Editing a minibinder against ribosomal protein bL21

The target was the bacterial large ribosomal subunit protein bL21.

Target sequence: MYAVINFKGHQYKVKEGDKFVVNRLETEEGKNLTVKEVLMTFDEAETDIKVGHPFVEGGKVELKVLSHRLGDKIRVFKMKAKKRYMRNKGHRQNETVVEVVKIG

Starting binder: GISLVDLIMKLLAARPNPDLYFRVESGKLVIGDLSTGSSLEIPISEIRKMTAEEVLDRFREFAEKAEEESQ

Co-folded model of the target and the binder:
């Protein structure tokens, strides 16, 4: 079973066991959280699709926080007026890895 | 062909009002209007032969007719 959820301003298509990365959450590593903003649920064959108005009634997706981390570096290129220099000044976004524990 | 889920997401983005809803049941895409109780059913086998634009045209026709009935 799959779901499309609205979470922190983004939509995610997920199934049980999926792991995905979101912006840093306040929830502690190892703790669960519940998403009730479920836009849609469906089977892999897409033969039984429930669409919310705007959220599926009684729909929920349970996530487990696996870890918090800094993301991959995004290279920020800085130039001074008379010298160009490059330094390893990546901007890293604080991230949280979550696992989909249960849909429904 | 287009995923039904992706198609439904496009229809949701294009709907003119929140009283229009979608579901898949019994091999059909159901497009309905909560305010009028009217619905349009399109067999999934037919949808798979259609372009997204053709489905959008059918949806727009339904939405226009449903709006007229709600008056």
């Amino acid at each position: 079973m799959y779901a499309v959820i609205n979470f922190k301003g983004h939509q995610y298509k997920v199934k049980e066991g999926d792991k995905f990365v979101v912006n840093r959450l306040e929830t502690e590593e190892g703790k669960n959280l519940t998403v009730k903003e479920v836009l849609m649920t469906f089977d892999e064959a897409e033969t039984d699709i429930k669409v919310g108005h705007p959220f599926v009634e009684g729909g929920k997706v349970e996530l487990k926080v696996l870890s918090h981390r800094l993301g991959d570096k995004i290279r920020v290129f800085k130039m001074k007026a008379k010298k160009r220099y490059m330094r390893n000044k990546g901007h890293r976004q604080n991230e949280t890895v979550v696992e989909v524990v249960k849909i429904g | 062909g287009i995923s039904l889920v992706d198609l439904i997401m496009k229809l949701l983005a294009a709907r003119p009002n929140p009283d229009l809803y979608f579901r898949v049941e019994s091999g059909k895409l159901v497009i309905g209007d909560l305010s009028t109780g009217s619905s349009l059913e399109i067999p999934i086998s037919e949808i798979r032969k259609m372009t997204a634009e053709e489905v959008l045209d059918r949806f727009r026709e339904f939405a226009e007719k449903a709006e007229e009935e709600s008056q």

All structures and outcomes here were computed, and none was confirmed by experiment.

1. The first round changed R to A at position 15 and F to M at position 22, and computed binding stayed about level. Binder R15, in a loop, had only brushed target H53. On the first strand, M22 lay closer against target V51 than F22 had and formed a backbone hydrogen bond with it. This brought no net gain, so the starting design remained the current lead.

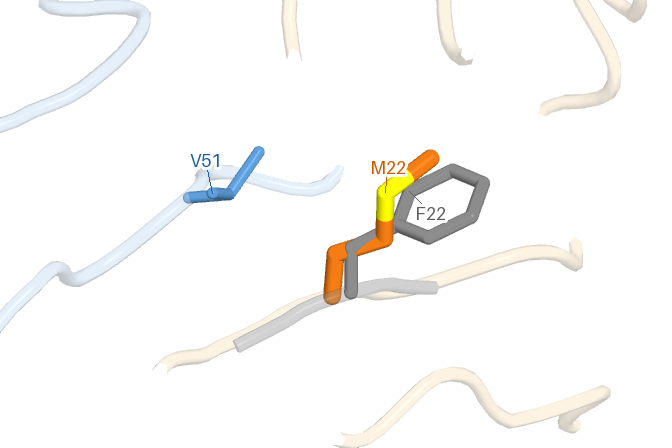
F to M at position 22 beside target V51, with the old side chain gray, the new one orange and target residues blue. The close-ups each come from a single predicted structure, whose polar contacts are dashed; the text follows the consensus of the predictions, so the two can differ.

2. With S to A at position 3 and I to P at position 8, the modelled interaction got weaker. In the binder's first helix, S3 had hydrogen-bonded to target E46, and I8 had nestled against target M40, I49 and V51. The variant could not be placed reliably, but proline may have distorted the helix at this hydrophobic patch. Both edits were dropped.

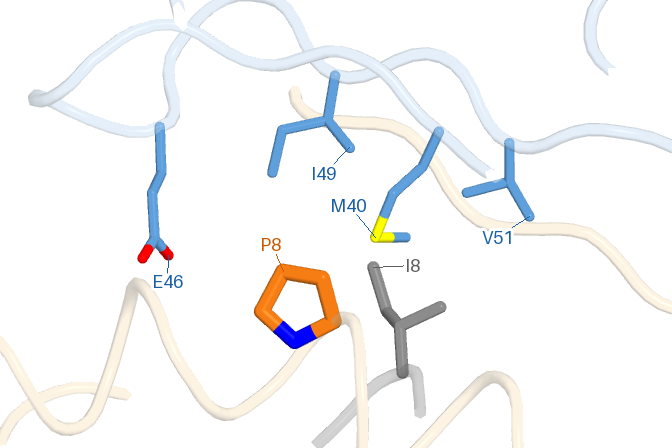
I to P at position 8, with target M40, E46, I49 and V51.

3. Changing S to N at position 3 and L to K at position 12 made little difference to computed binding. Binder L12 had rested against target V51, a nonpolar contact that lysine's long stem might partly preserve. The new pose was too uncertain to confirm this, and the current lead stood.

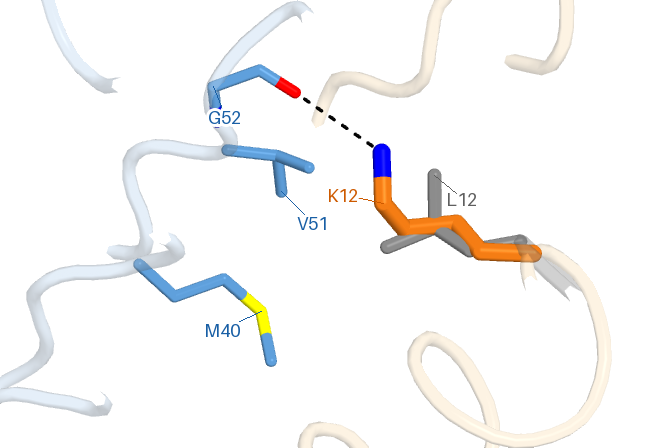
L to K at position 12, near target M40, V51 and G52.

4. The modelled interaction grew stronger with L to I at position 4 and E to K at position 25. Binder I4 kept leucine's contacts with target E46 and I49, including a backbone hydrogen bond to E46, while K25 just reached target T47. The unedited binder R23 gained a salt bridge to target D48, along with contact with target I49 and a hydrogen bond to its backbone. A more positive strand may have suited this acidic loop, though neither edit was tested alone. The variant became the current lead.

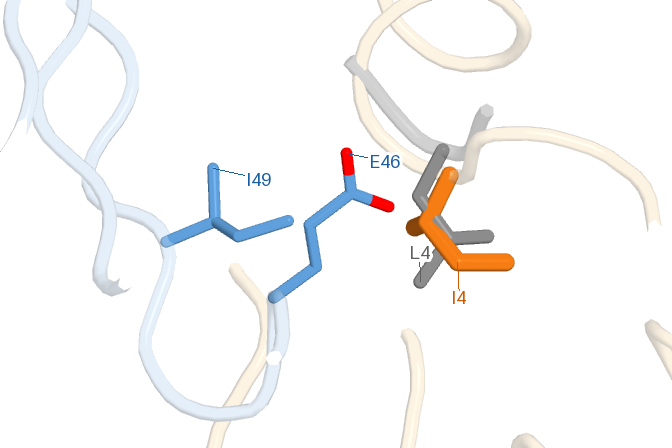
L to I at position 4, beside target E46 and I49.

5. Next came F to H at position 22 and R to F at position 23, and computed binding fell sharply. Binder F22 had been grazing target V51 and H53. No dependable pose emerged, but phenylalanine could not have reproduced binder R23's salt bridge to target D48 or its side-chain hydrogen bonding. The pair was discarded.

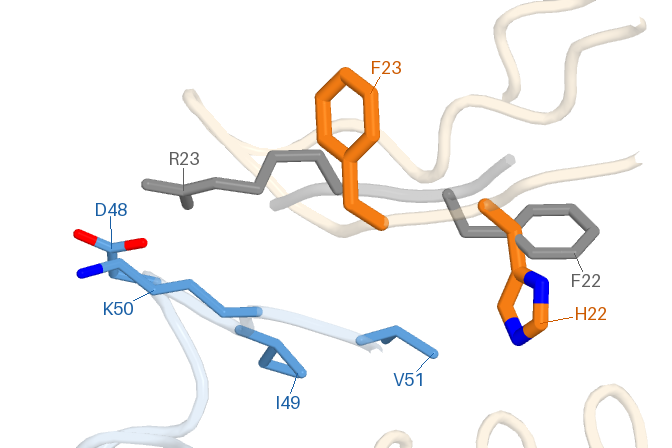
R to F at position 23 and F to H at position 22, with target D48, I49, K50 and V51.

6. Computed binding went up after I to F at position 2 and A to E at position 52. Neither binder position, one in the opening loop and the other in the third helix, touched the target consistently before or after, so the contacts did not explain the gain. Both edits entered the current lead.

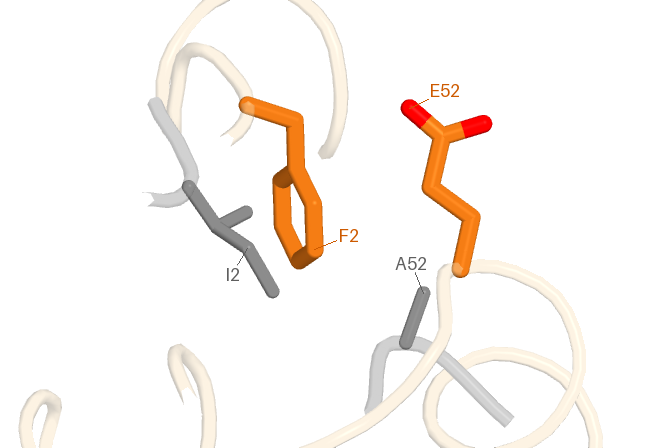
I to F at position 2 and A to E at position 52, with no target residue near enough to draw.

7. V to A at position 24, together with S to Y at position 26, made the modelled interaction much weaker. Binder A24 kept valine's backbone pairing with target I49 but no longer reached target T47, which Y26, like serine, only skimmed. Binder R23 also lost its hold on target I49 and K50. The smaller side chain at 24 may have left the strand poorly seated, and neither edit was kept.

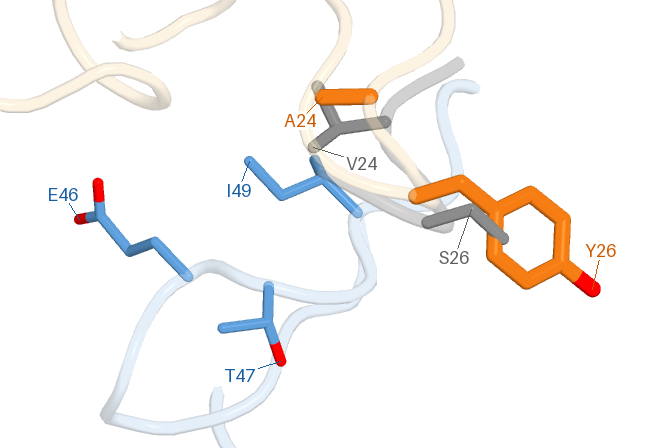
V to A at position 24 and S to Y at position 26, near target E46, T47 and I49.

8. After I to V at position 4 and Y to W at position 21, computed binding was essentially unchanged. Binder V4 preserved the backbone hydrogen bond to target E46 and the contact with target I49, suggesting that a smaller branched side chain sufficed. Binder W21 gave up tyrosine's contact with target H53 at no evident net cost. The current lead was retained.

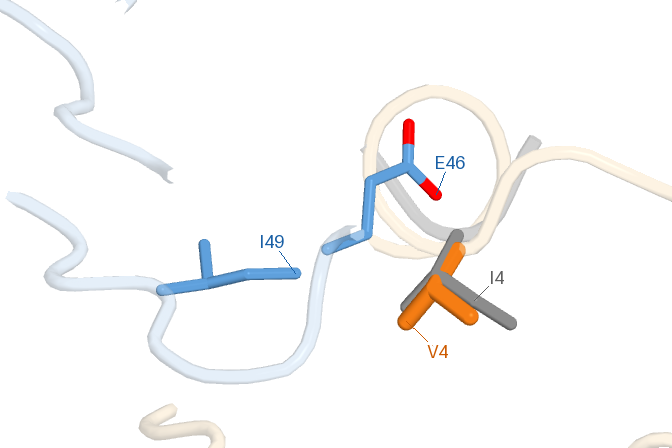
I to V at position 4, beside target E46 and I49.

9. This round combined V to L at position 5, R to Q at position 23 and V to A at position 24, and computed binding dropped steeply. Binder V5 had fitted against target F42, E46 and I49, while the other edits removed the strand's arginine and shortened its valine. With the pose uncertain, the loss could not be assigned to any one edit, and all were set aside.

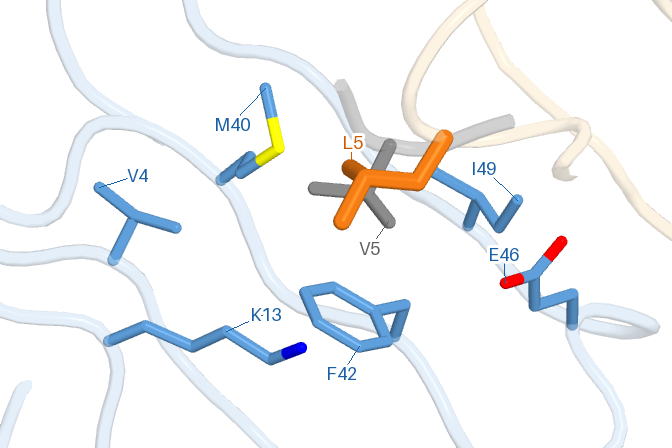
V to L at position 5, among target residues including M40, F42, E46 and I49.

10. The modelled interaction became far weaker with I to F at position 4, R to Y at position 23 and S to A at position 26. Binder F4 kept the backbone bond to target E46 but lost contact with target I49. Binder Y23 forfeited the salt bridge to target D48 and scarcely reached I49, and A26 stayed marginal beside target T47. Binder F22 also left target V51. The rings may have fitted poorly around target I49, and the edits were dropped.

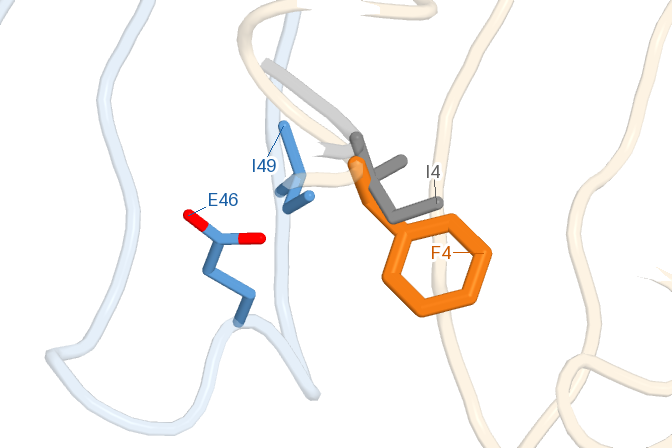
I to F at position 4, near target E46 and I49.

11. S to H at position 3, I to K at position 4 and M to W at position 9 sent computed binding down sharply. Binder H3 lost serine's hydrogen bond to target E46. Binder K4 added a bond to that residue's backbone but abandoned target I49, while W9 kept methionine's contacts with target V4 and M40 and also reached target Q11. The added contacts may have been a poor exchange for nonpolar cover over I49. None of the edits was adopted.

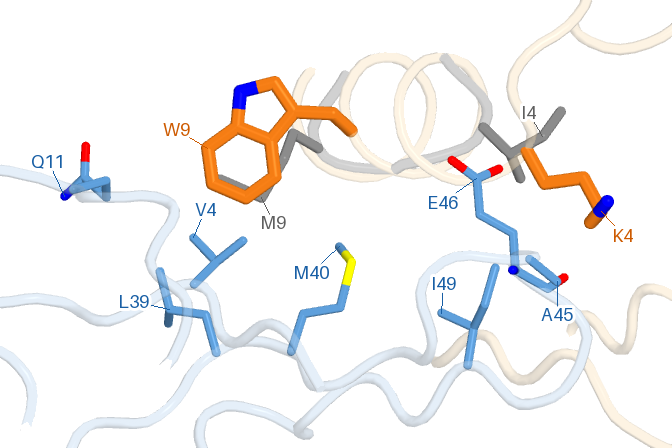
M to W at position 9 and I to K at position 4, with target residues including V4, Q11, M40, E46 and I49.

12. With L to V at position 20 and F to L at position 22, computed binding went down. Binder position 20 stayed at the fringe of target H53. Binder L22 only grazed target V51, where phenylalanine had sat firmly, and R23 slipped off target I49. Leucine may have lacked the reach of phenylalanine or methionine, and the current lead stayed in place.

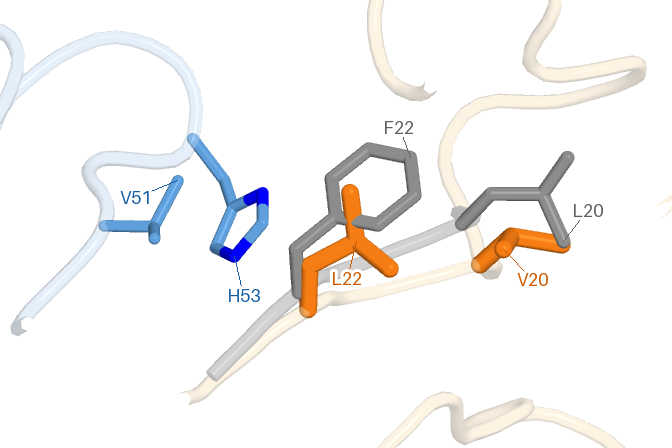
F to L at position 22 and L to V at position 20, near target V51 and H53.

13. S to K at position 3, K to R at position 10 and Y to R at position 21 made the modelled interaction stronger. Binder K3 lost the hydrogen bond to target E46, R10 made no steady contact, and R21 took over tyrosine's place against target H53. Elsewhere, binder F2 settled against target Y2, F42 and E44, while R23 let go of target D48 and I49. The new aromatic contacts, or extra positive charge near the acidic loop, may have outweighed those losses. All three edits passed into the current lead.

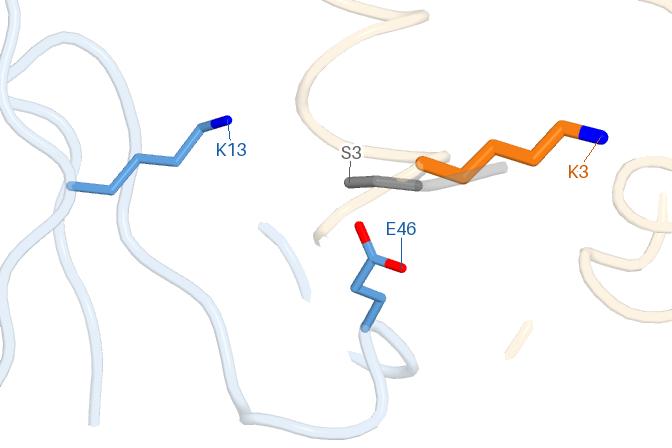
S to K at position 3, with target K13 and E46.

14. Computed binding fell heavily with F to E at position 2 and G to P at position 27. Binder E2 lost the ring's contacts with target Y2, F42, E44 and E46, and was probably repelled by those glutamates. Binder P27, which has no amide hydrogen, lost glycine's backbone bond to target T47, and binder V24 and S26 loosened from the same target loop. The return of binder R23's salt bridge did not compensate, and both edits were rejected.

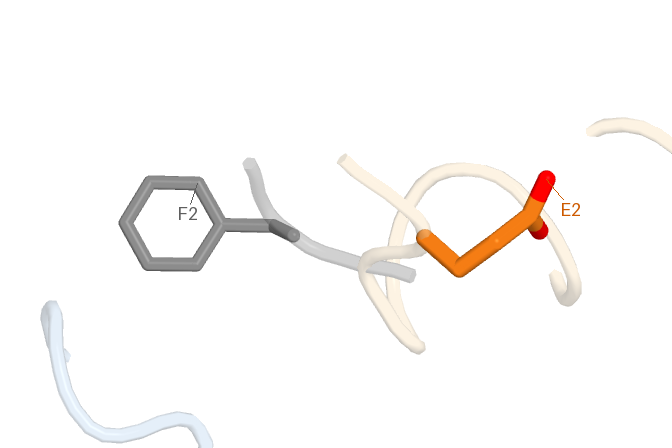
F to E at position 2, with the old binder laid onto the new pose and no target residue near enough to draw.

15. D to E at position 6 and V to M at position 24 left the modelled interaction much weaker. Binder E6 preserved aspartate's salt bridge to target K13. Binder M24 still touched target I49 but lost the backbone pairing with it and the contacts with target T47 and D48. The backbone bonds from binder S26 and G27 disappeared too. Valine's compact, strand-favoring shape probably held this edge in register, and the current lead was unchanged.

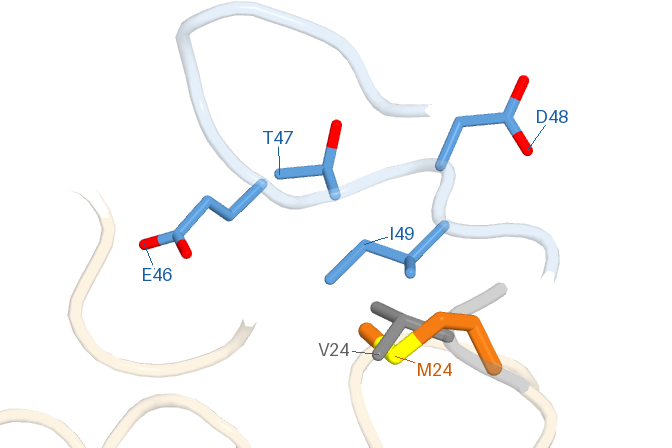
V to M at position 24, beside target E46, T47, D48 and I49.

16. A large drop in computed binding followed I to M at position 4, I to Y at position 8 and L to F at position 12. These positions formed the helix face covering target M40, I49 and V51. The larger rings may have crowded it, although the pose was too doubtful to show this. The edits were not kept.

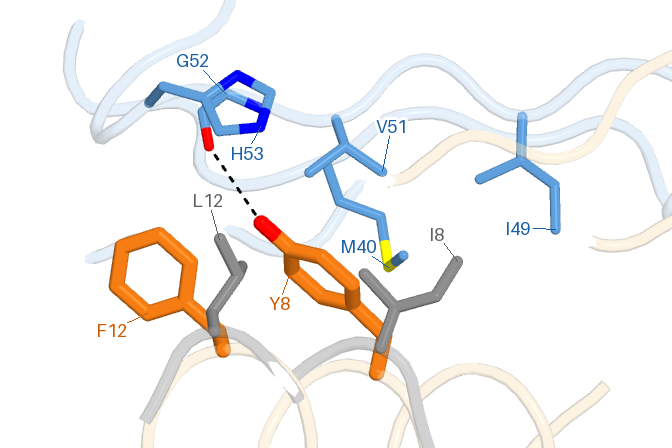
I to Y at position 8 and L to F at position 12, with target M40, I49, V51, G52 and H53.

17. The modelled interaction got weaker with I to F at position 8 and F to Y at position 22. Binder F8 touched target M40, I49 and V51, as isoleucine had, but Y22 retreated from V51 and lost a backbone hydrogen bond to target H53. Binder F2 also came away from target Y2, F42 and E44. The added bulk may have shifted the helix, and the current lead held.

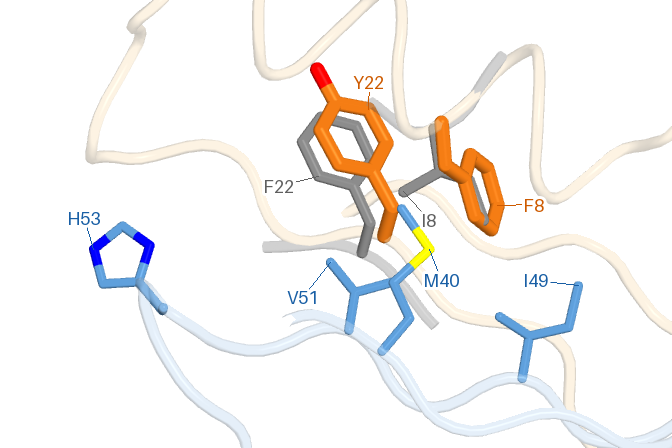
I to F at position 8 and F to Y at position 22, near target M40, I49, V51 and H53.

18. With I to M at position 4 and L to G at position 20, computed binding went far down. Binder I4 had lain against target E46 and I49, whereas L20 had hardly met target H53. No trustworthy pose was obtained, but methionine may have fitted less snugly, or glycine may have destabilized the strand. Both edits were discarded.

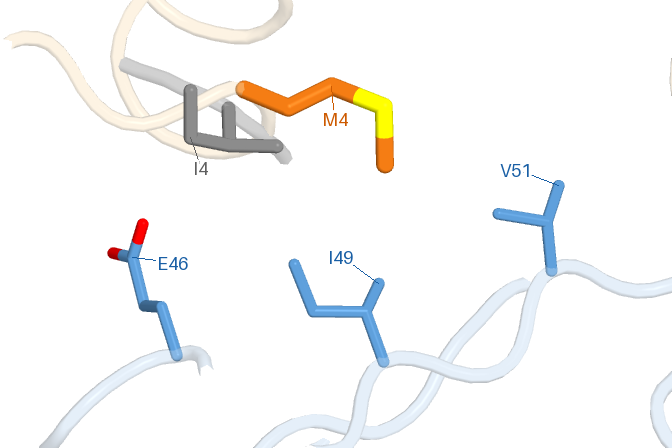
I to M at position 4, with target E46, I49 and V51.

The best design was the one from round 13, which also carried the edits of rounds 4 and 6. Its computed binding was far above that of the starting design, and its interface was predicted with confidence.

Final binder: GFKIVDLIMRLLAARPNPDLRFRVKSGKLVIGDLSTGSSLEIPISEIRKMTEEEVLDRFREFAEKAEEESQ

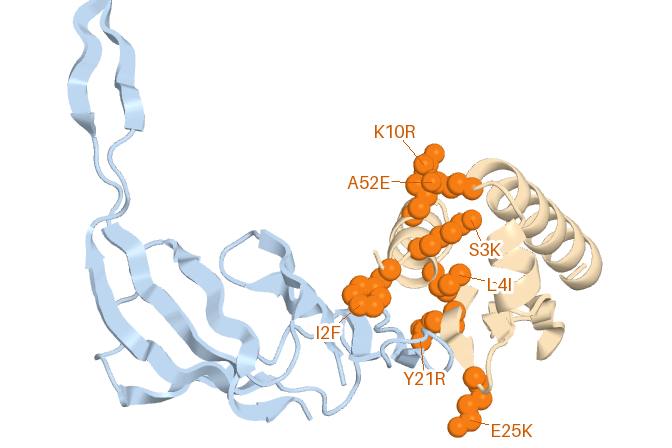
The whole final complex, with the target pale blue, the binder pale orange and side chains that differ from the start as orange spheres.

The predictions favored a nonpolar helix face over target M40, F42, I49 and V51, supplied by binder I4, V5, I8, M9 and L12. Branched aliphatic side chains suited positions 4 and 8, with valine tolerated at 4. Binder F2 extended this face to target Y2 and F42, and D6 paired with target K13.

Along the binder's first strand, the models favored phenylalanine, or possibly methionine, at 22 against target V51, and valine at 24 against target I49. Backbone hydrogen bonds from binder V24, S26 and G27 secured target T47 to I49. Positive charge appeared to suit the acidic target loop, where binder R48 paired with target E46. Every variant replacing binder R23 fared much worse, although its salt bridge was absent from the final model.

Because edits always came in groups, these preferences remained inferences. The predictions argued against proline at binder positions 8 and 27, aromatic rings at 4 and 8, methionine or lysine at 4, an acid at 2, and either shrinking or lengthening the valine at 24.